# Mutational analysis of a nanobody directed at a glutaredoxin-1-like protein

The target is a glutaredoxin-1-like protein from Psittaciformes.

Target sequence: MPDQLVENKIRCDKVTLFIERGCHYCRNAEEMLKKYNFVPGSLEVVDITQRKDVQDYLQQRTGQRTLPVVFIGRCCIGGLSDLQNVDCKLPRILQQIGALR

Starting nanobody, numbered sequentially rather than by an antibody scheme: QVQLQESGGGLVQPGGSLRLSCAASGFTLSNFNLYWVRQAPEKGLEWVSTIRANGGSTYYKDSVKGRFTVSRDNAKNTLYLQMNSLKPEDAAQYYCAADGIDDYGYYEYRGQGTQVTVSS

The predicted pose of the binder on its target:
Amino acid sequence: MPDQLVENKIRCDKVTLFIERGCHYCRNAEEMLKKYNFVPGSLEVVDITQRKDVQDYLQQRTGQRTLPVVFIGRCCIGGLSDLQNVDCKLPRILQQIGALR
Amino acid sequence: QVQLQESGGGLVQPGGSLRLSCAASGFTLSNFNLYWVRQAPEKGLEWVSTIRANGGSTYYKDSVKGRFTVSRDNAKNTLYLQMNSLKPEDAAQYYCAADGIDDYGYYEYRGQGTQVTVSS
Repeated sequence: MPDQLVENKIRCDKVTLFIERGCHYCRNAEEMLKKYNFVPGSLEVVDITQRKDVQDYLQQRTGQRTLPVVFIGRCCIGGLSDLQNVDCKLPRILQQIGALR
Repeated sequence: QVQLQESGGGLVQPGGSLRLSCAASGFTLSNFNLYWVRQAPEKGLEWVSTIRANGGSTYYKDSVKGRFTVSRDNAKNTLYLQMNSLKPEDAAQYYCAADGIDDYGYYEYRGQGTQVTVSS
């Protein structure tokens, strides 16, 4: 079940952000992404605070132990610092995958 | 010209073994996260295994742990999936896939797949 939840949300034309409520890093990542004009459904923020099974699957799938976990398209780029490291390239990458209007 | 080409699929009895290969051309496999995914008829893609670019750490879906082993031969630029103790639920089209992000953009590659059939 947790594997299907995660894998069904990840798509090549979409950004998927897995978060935990009360997490400052998660809020910062969300703020960075929400400044862009996404096609409806091409930015999804998934709250997994109450889903330990999904958190465990993400660690299994990606090696990331902490939140947020960021997927650009199907590629897990990591957490907040990894998102910050690609910040200057984000408009180009997001346009390339078809996520922006 | 980038290409991923899978091979090694076939018909096998339950409990049997197959070794899938995925030969890459046009890019260096070790620079990418690499995946085996599979698709049975009328089902979505299912992640099976990952081998990471960094360090070569391997990860497996719980249902295949202990039965499947993913590996990479950098000299041959080839990804492998050793599948032991095959079950009917493992029957699917198997694809190798690679993805990554670098200074120049987003990259995603997937082969045409190879069929694994498990029947008694």

All structures here are predicted, and every binding outcome is computed from them rather than measured.

## The CDR2 and CDR3 contacts

The first round introduces p.Tyr59Glu, p.Tyr104Phe and p.Tyr106Phe into the binder. In CDR2, Tyr59 rests on target Gly63. In CDR3, Tyr104 grazes target Arg92, while Tyr106 lies against target Gly73 and Ile97 and makes backbone-mediated hydrogen bonds with target Arg74 and Gln96. In predicted binding, this variant is impaired. No reliable pose emerges, so the loss cannot be traced to any one tyrosine.

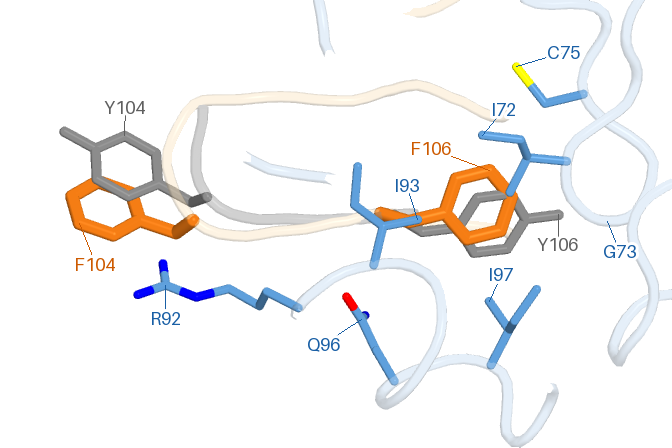
Mutations p.Tyr106Phe and p.Tyr104Phe, with old side chains in gray and new ones in orange, near target Gly73, Arg92 and Ile97 in blue. The close-ups each come from a single predicted structure, whose polar contacts are dashed; a bond that most other predictions lack is treated as absent in the text.

Round two tests p.Asp103Pro, replacing a residue that forms a salt bridge with target Lys89. With proline present, the binder's hold is expected to loosen. The pose is uncertain, but proline cannot pair with lysine and may also distort the loop.

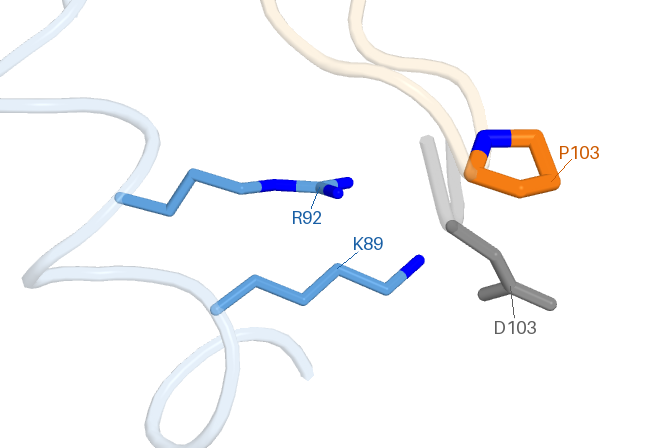
Mutation p.Asp103Pro beside target Lys89 and Arg92.

Round three combines p.Gly100Glu, p.Asp102Gln and p.Glu108Arg. Gly100 and Asp102 brush target Cys75 and Lys89, respectively, and Glu108 lies along target Arg74 in a salt bridge. Adding these mutations should make binding much weaker. Repulsion between the two arginines is plausible, although no dependable structure confirms it.

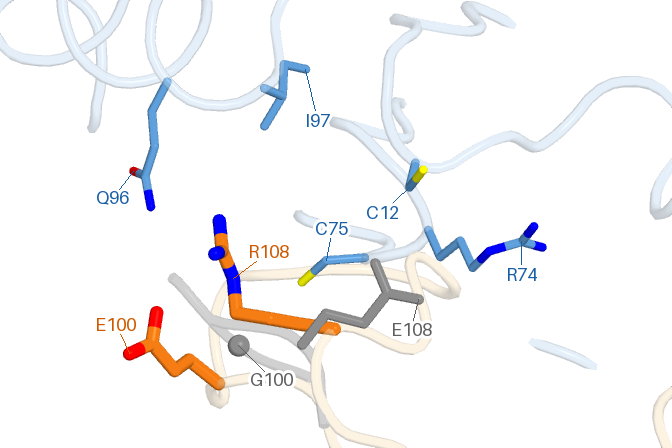
Mutations p.Glu108Arg and p.Gly100Glu, laid onto the earlier pose, near target Arg74 and Cys75.

Round four brings p.Thr50Asp, p.Tyr59Met and p.Asp99Ser. Thr50 skims target Arg61, Tyr59 covers target Gly63, and Asp99 sits against target Cys75. With these swapped in, the nanobody ends up a far weaker binder in the model. It has no convincing placement, and the individual effects cannot be separated.

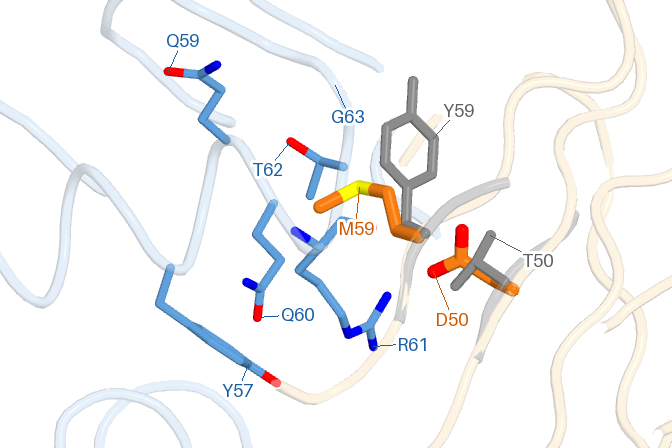
Mutations p.Tyr59Met and p.Thr50Asp, superimposed on the earlier pose, near target Arg61 and Gly63.

In round five, p.Tyr59Trp and p.Tyr106Trp enlarge the rings that meet target Gly63 and Gly73. The predicted outcome is a greatly destabilized complex. The new contacts are unresolved, but tryptophan may be too bulky at one or both sites.

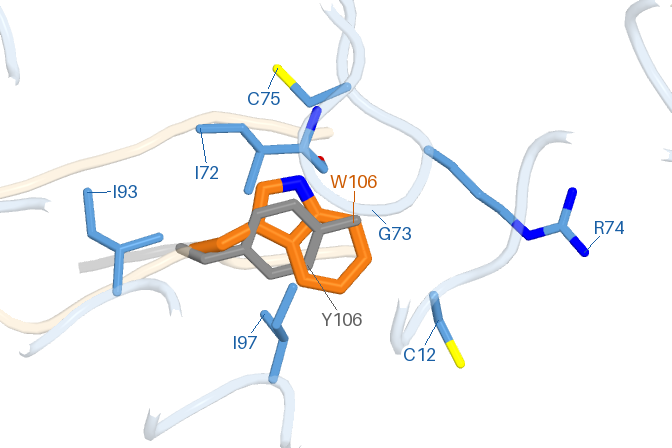
Mutation p.Tyr106Trp among target Gly73, Arg74 and Ile97.

Round six applies p.Ala53Gly, p.Asp103Gly and p.Tyr104Gly. Ala53 has no steady partner, Asp103 pairs with target Lys89, and Tyr104 just reaches target Arg92. Modelled binding is severely impaired, with no trustworthy pose. The Lys89 salt bridge again loses its acid, and the extra glycines may leave the loops too flexible.

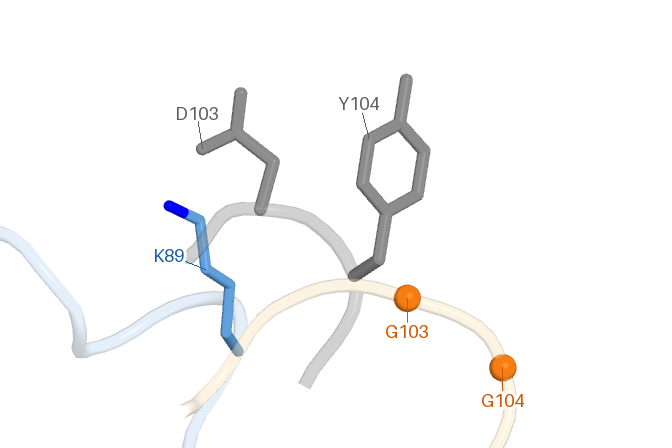
Mutations p.Asp103Gly and p.Tyr104Gly, laid onto the earlier pose, with target Lys89.

Round seven pairs p.Ile101Phe with p.Tyr106Thr. Ile101 nestles against target Ile72 and Ile93, and Tyr106 against target Gly73 and Ile97. With both mutations present, the binder's grip is predicted to loosen sharply. No clear pose results; this hydrophobic patch may be crowded by phenylalanine, left uncovered by threonine, or both.

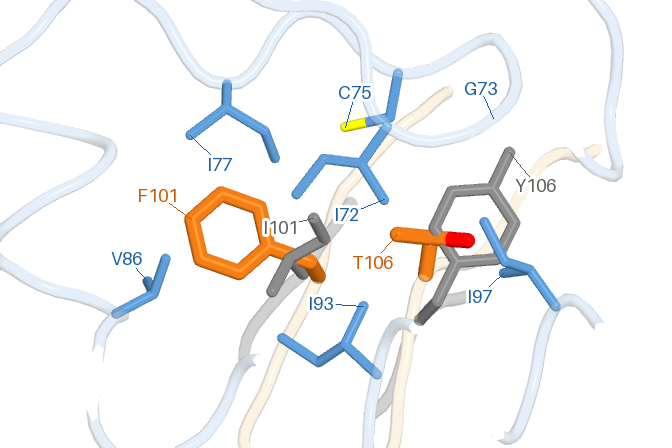
Mutations p.Tyr106Thr and p.Ile101Phe facing target Ile72, Ile93 and Ile97.

## Around target Arg74, Cys75 and Arg92

Round eight, still on the starting design, uses p.Glu108Asp to shorten the acid paired with target Arg74. Adding it should make binding tighter, and the variant becomes the current lead. Asp108 keeps the salt bridge without the accompanying packing. A shorter side chain may give up less freedom on pairing, although the contacts alone do not explain the gain.

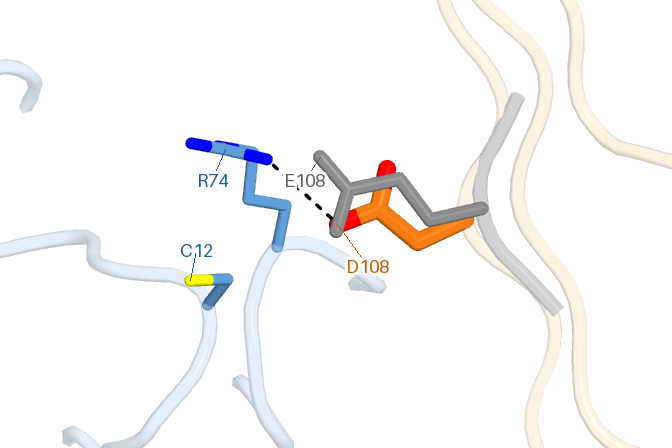
Mutation p.Glu108Asp with target Arg74 and Cys12.

Round nine tests p.Tyr104His at the glancing contact with target Arg92. With histidine swapped in, the nanobody is predicted to bind much like the current lead, which is retained. His104 makes a backbone hydrogen bond to that arginine, while binder Arg52 loses its bond to the backbone of target Thr62, so the changes may cancel.

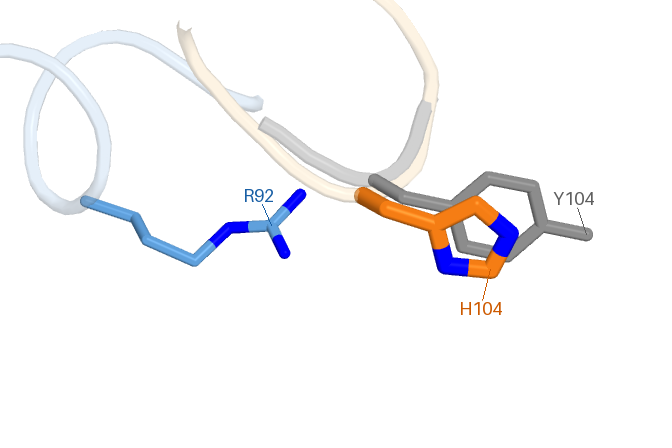
Mutation p.Tyr104His beside target Arg92.

Round ten combines p.Asn54Asp, p.Asp99Val and p.Tyr107Thr. Of the old residues, only Asp99 has a steady partner, target Cys75. The computed outcome is a more stable complex, and all three mutations enter the current lead. Val99 keeps the cysteine contact and binder Ile101 joins it, although binder Arg52 and Asp62 lose hydrogen bonds to target Thr62 and Gln60. Nonpolar cover probably suits the cysteine better than a carboxylate does, but the other mutations may contribute.

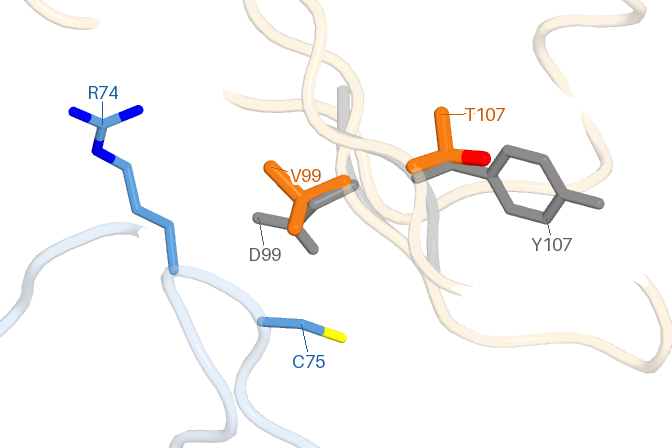
Mutations p.Asp99Val and p.Tyr107Thr with target Arg74 and Cys75.

In round eleven, p.Val99Thr exchanges a methyl for a hydroxyl on the residue touching target Cys75. Predicted binding is impaired, so valine stays. Thr99 meets target Arg74 and Cys75, but binder Ile101 leaves the cysteine, and binder Asp62 rearranges its contacts with target Gln60. Because valine and threonine are similar in shape, the result suggests a preference for nonpolar character here.

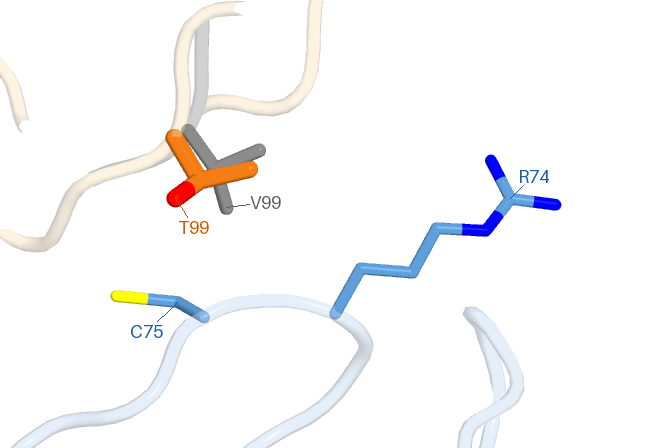
Mutation p.Val99Thr against target Arg74 and Cys75.

Round twelve tests p.Tyr104Gly alone, removing a ring that now has no steady target contact. With glycine present, the binder's grip is expected to hold, and the current lead is unchanged. Gly104 brushes target Arg92, and binder Asp62 regains a hydrogen bond to target Gln60. The ring appears dispensable, which casts suspicion on the other mutations of round six.

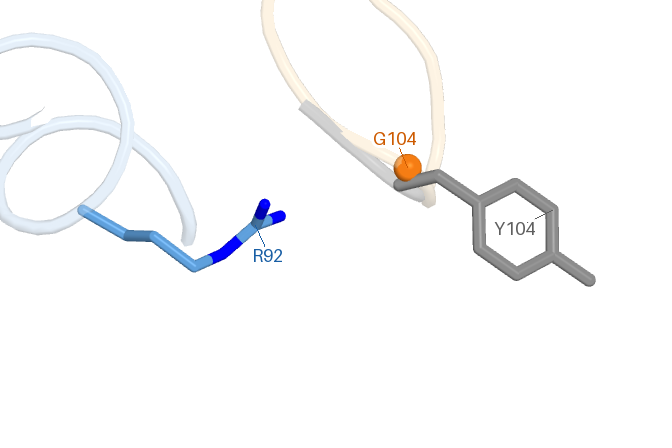
Mutation p.Tyr104Gly near target Arg92.

## The end of CDR3 and the neighboring loops

Round thirteen introduces p.Tyr35Val, p.Tyr59Trp and p.Tyr106His. Tyr35 in CDR1 lightly touches target Arg61, Arg74 and Cys76, Tyr59 rests on target Thr62 and Gly63, and Tyr106 retains its site at target Gly73 and Ile97. Adding the three should make binding far weaker. Without a reliable pose the cause is unclear, though round five also altered the latter two tyrosines.

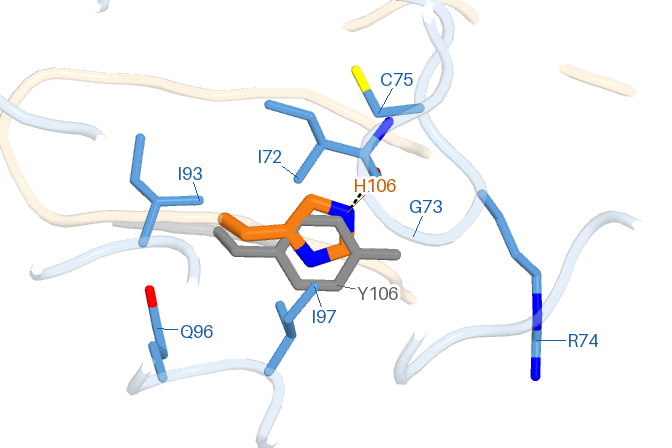
Mutation p.Tyr106His among target Gly73, Arg74, Gln96 and Ile97.

Round fourteen applies p.Arg52Gln, p.Gly105Asp and p.Asp108Gly. Arg52 and Gly105 graze target Thr62 and Gln96, respectively, while Asp108 pairs with target Arg74. Once these are swapped in, the nanobody ends up a much weaker binder in the prediction. Its placement is uncertain; the missing salt bridge and crowding at binder position 105 are both possible causes.

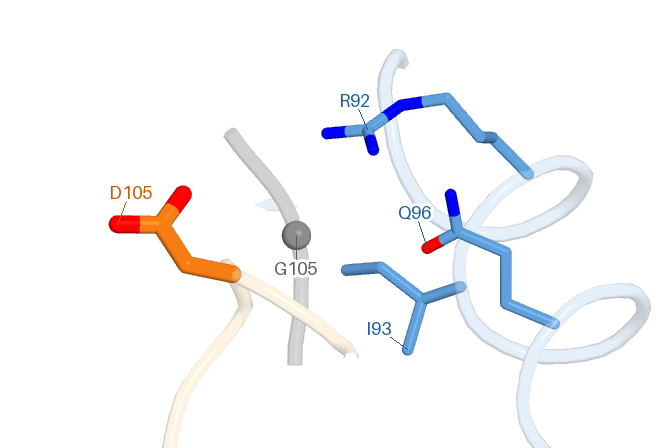
Mutation p.Gly105Asp near target Arg92, Ile93 and Gln96.

Round fifteen combines p.Tyr59Phe, p.Tyr106Asp and p.Asp108Pro, whose original residues meet the target around Gly63, Ile97 and Arg74, respectively. The modelled outcome is a strongly destabilized complex with no settled pose. Placing an acid by a hydrophobic surface while removing the one facing arginine probably mismatches both sites.

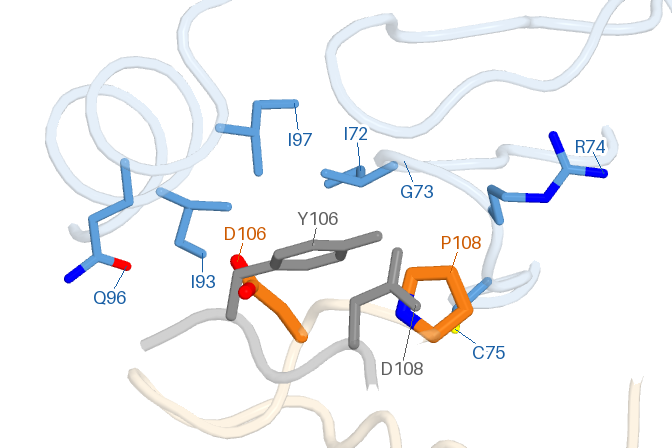
Mutations p.Tyr106Asp and p.Asp108Pro with target Gly73, Arg74 and Ile97.

In round sixteen, p.Asp108Glu restores the longer acid at the salt bridge with target Arg74. Predicted binding is essentially unchanged, and the current lead keeps aspartate. Glu108 both pairs with the arginine and lies against it. The advantage of aspartate in round eight therefore seems to depend on the surrounding sequence.

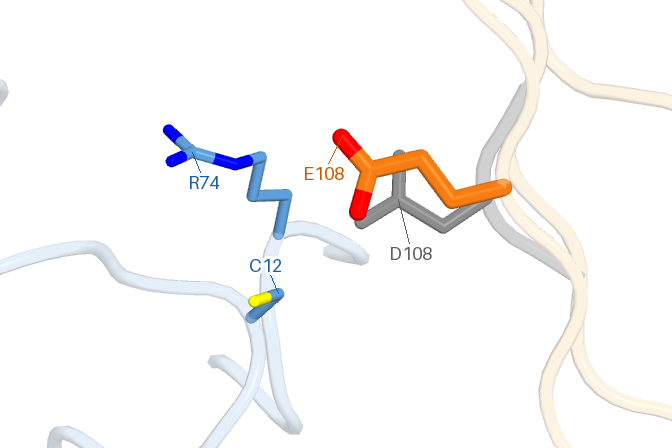
Mutation p.Asp108Glu beside target Arg74 and Cys12.

Round seventeen uses p.Asp108Ile to make the same partner of target Arg74 nonpolar. With isoleucine present, the binder's hold is predicted to loosen greatly. No dependable pose remains, but this single mutation isolates the position and suggests that the negative charge shared by aspartate and glutamate is what matters.

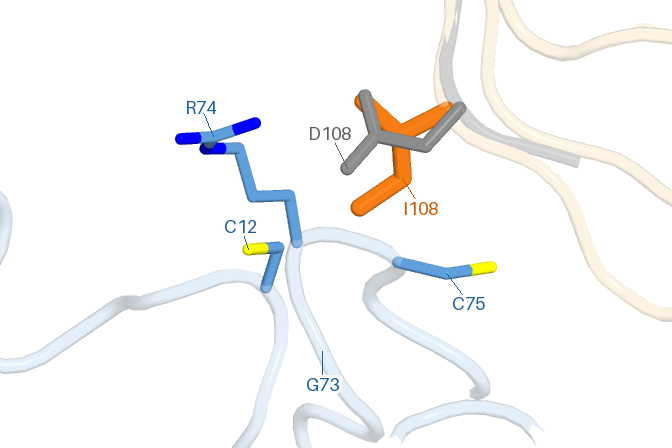
Mutation p.Asp108Ile, superimposed on the earlier pose, near target Gly73, Arg74 and Cys75.

Round eighteen pairs p.Asn33Glu with p.Tyr104Gly. Asn33 in CDR1 skims target Cys76, and Tyr104 has no steady partner. Adding both should make binding tighter, and the variant becomes the current lead. Glu33 lightly touches target Arg61 and Cys76, and Gly104 brushes target Arg92. Since p.Tyr104Gly alone is neutral in this background, the gain probably comes from Glu33, alone or with the glycine. Attraction to target Arg61 is plausible, although no salt bridge appears.

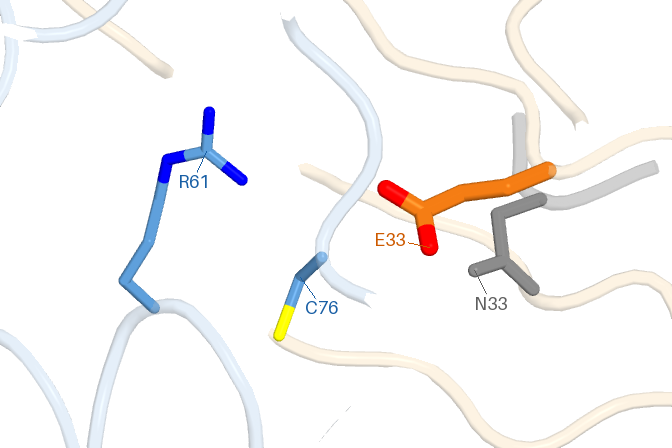
Mutation p.Asn33Glu with target Arg61 and Cys76.

## The interface as a whole

This last lead is the best design overall and is predicted to bind far better than the starting nanobody. It carries p.Asn33Glu, p.Asn54Asp, p.Asp99Val, p.Tyr104Gly, p.Tyr107Thr and p.Glu108Asp.

Final sequence: QVQLQESGGGLVQPGGSLRLSCAASGFTLSNFELYWVRQAPEKGLEWVSTIRADGGSTYYKDSVKGRFTVSRDNAKNTLYLQMNSLKPEDAAQYYCAAVGIDDGGYTDYRGQGTQVTVSS

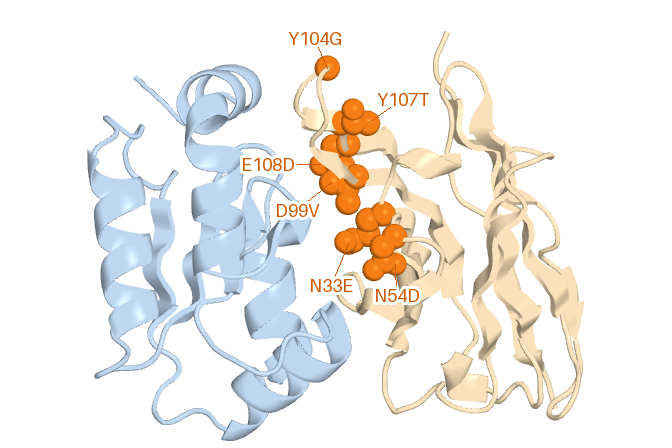
The final complex, with the target in pale blue, the binder in pale orange and side chains that differ from the start as orange spheres.

The predictions favor a CDR3 that combines nonpolar contacts with well-placed acids. Binder Val99 and Ile101 together cover target Ile72, Cys75 and Ile93, while Tyr106 offers a ring to target Gly73 and Ile97 and a hydrogen bond to the backbone of target Arg74. Binder Asp103 pairs with target Lys89, and either aspartate or glutamate at position 108 pairs with target Arg74. Glutamate appears helpful at binder position 33, whereas position 104 tolerates tyrosine, histidine or glycine.

Elsewhere, binder Tyr59 covers target Thr62 and Gly63. In the framework, Trp47 lies on target Tyr57, Gln60 and Arg61, Asp62 meets target Gln60, and Lys61 pairs with target Asp3, although none of these three is tested by mutation.

The predictions disfavor removing the acid at binder position 103 or 108 and making position 99 polar. They also counsel keeping binder Tyr59, Ile101 and Tyr106, with less certainty, because those residues are only ever changed alongside others.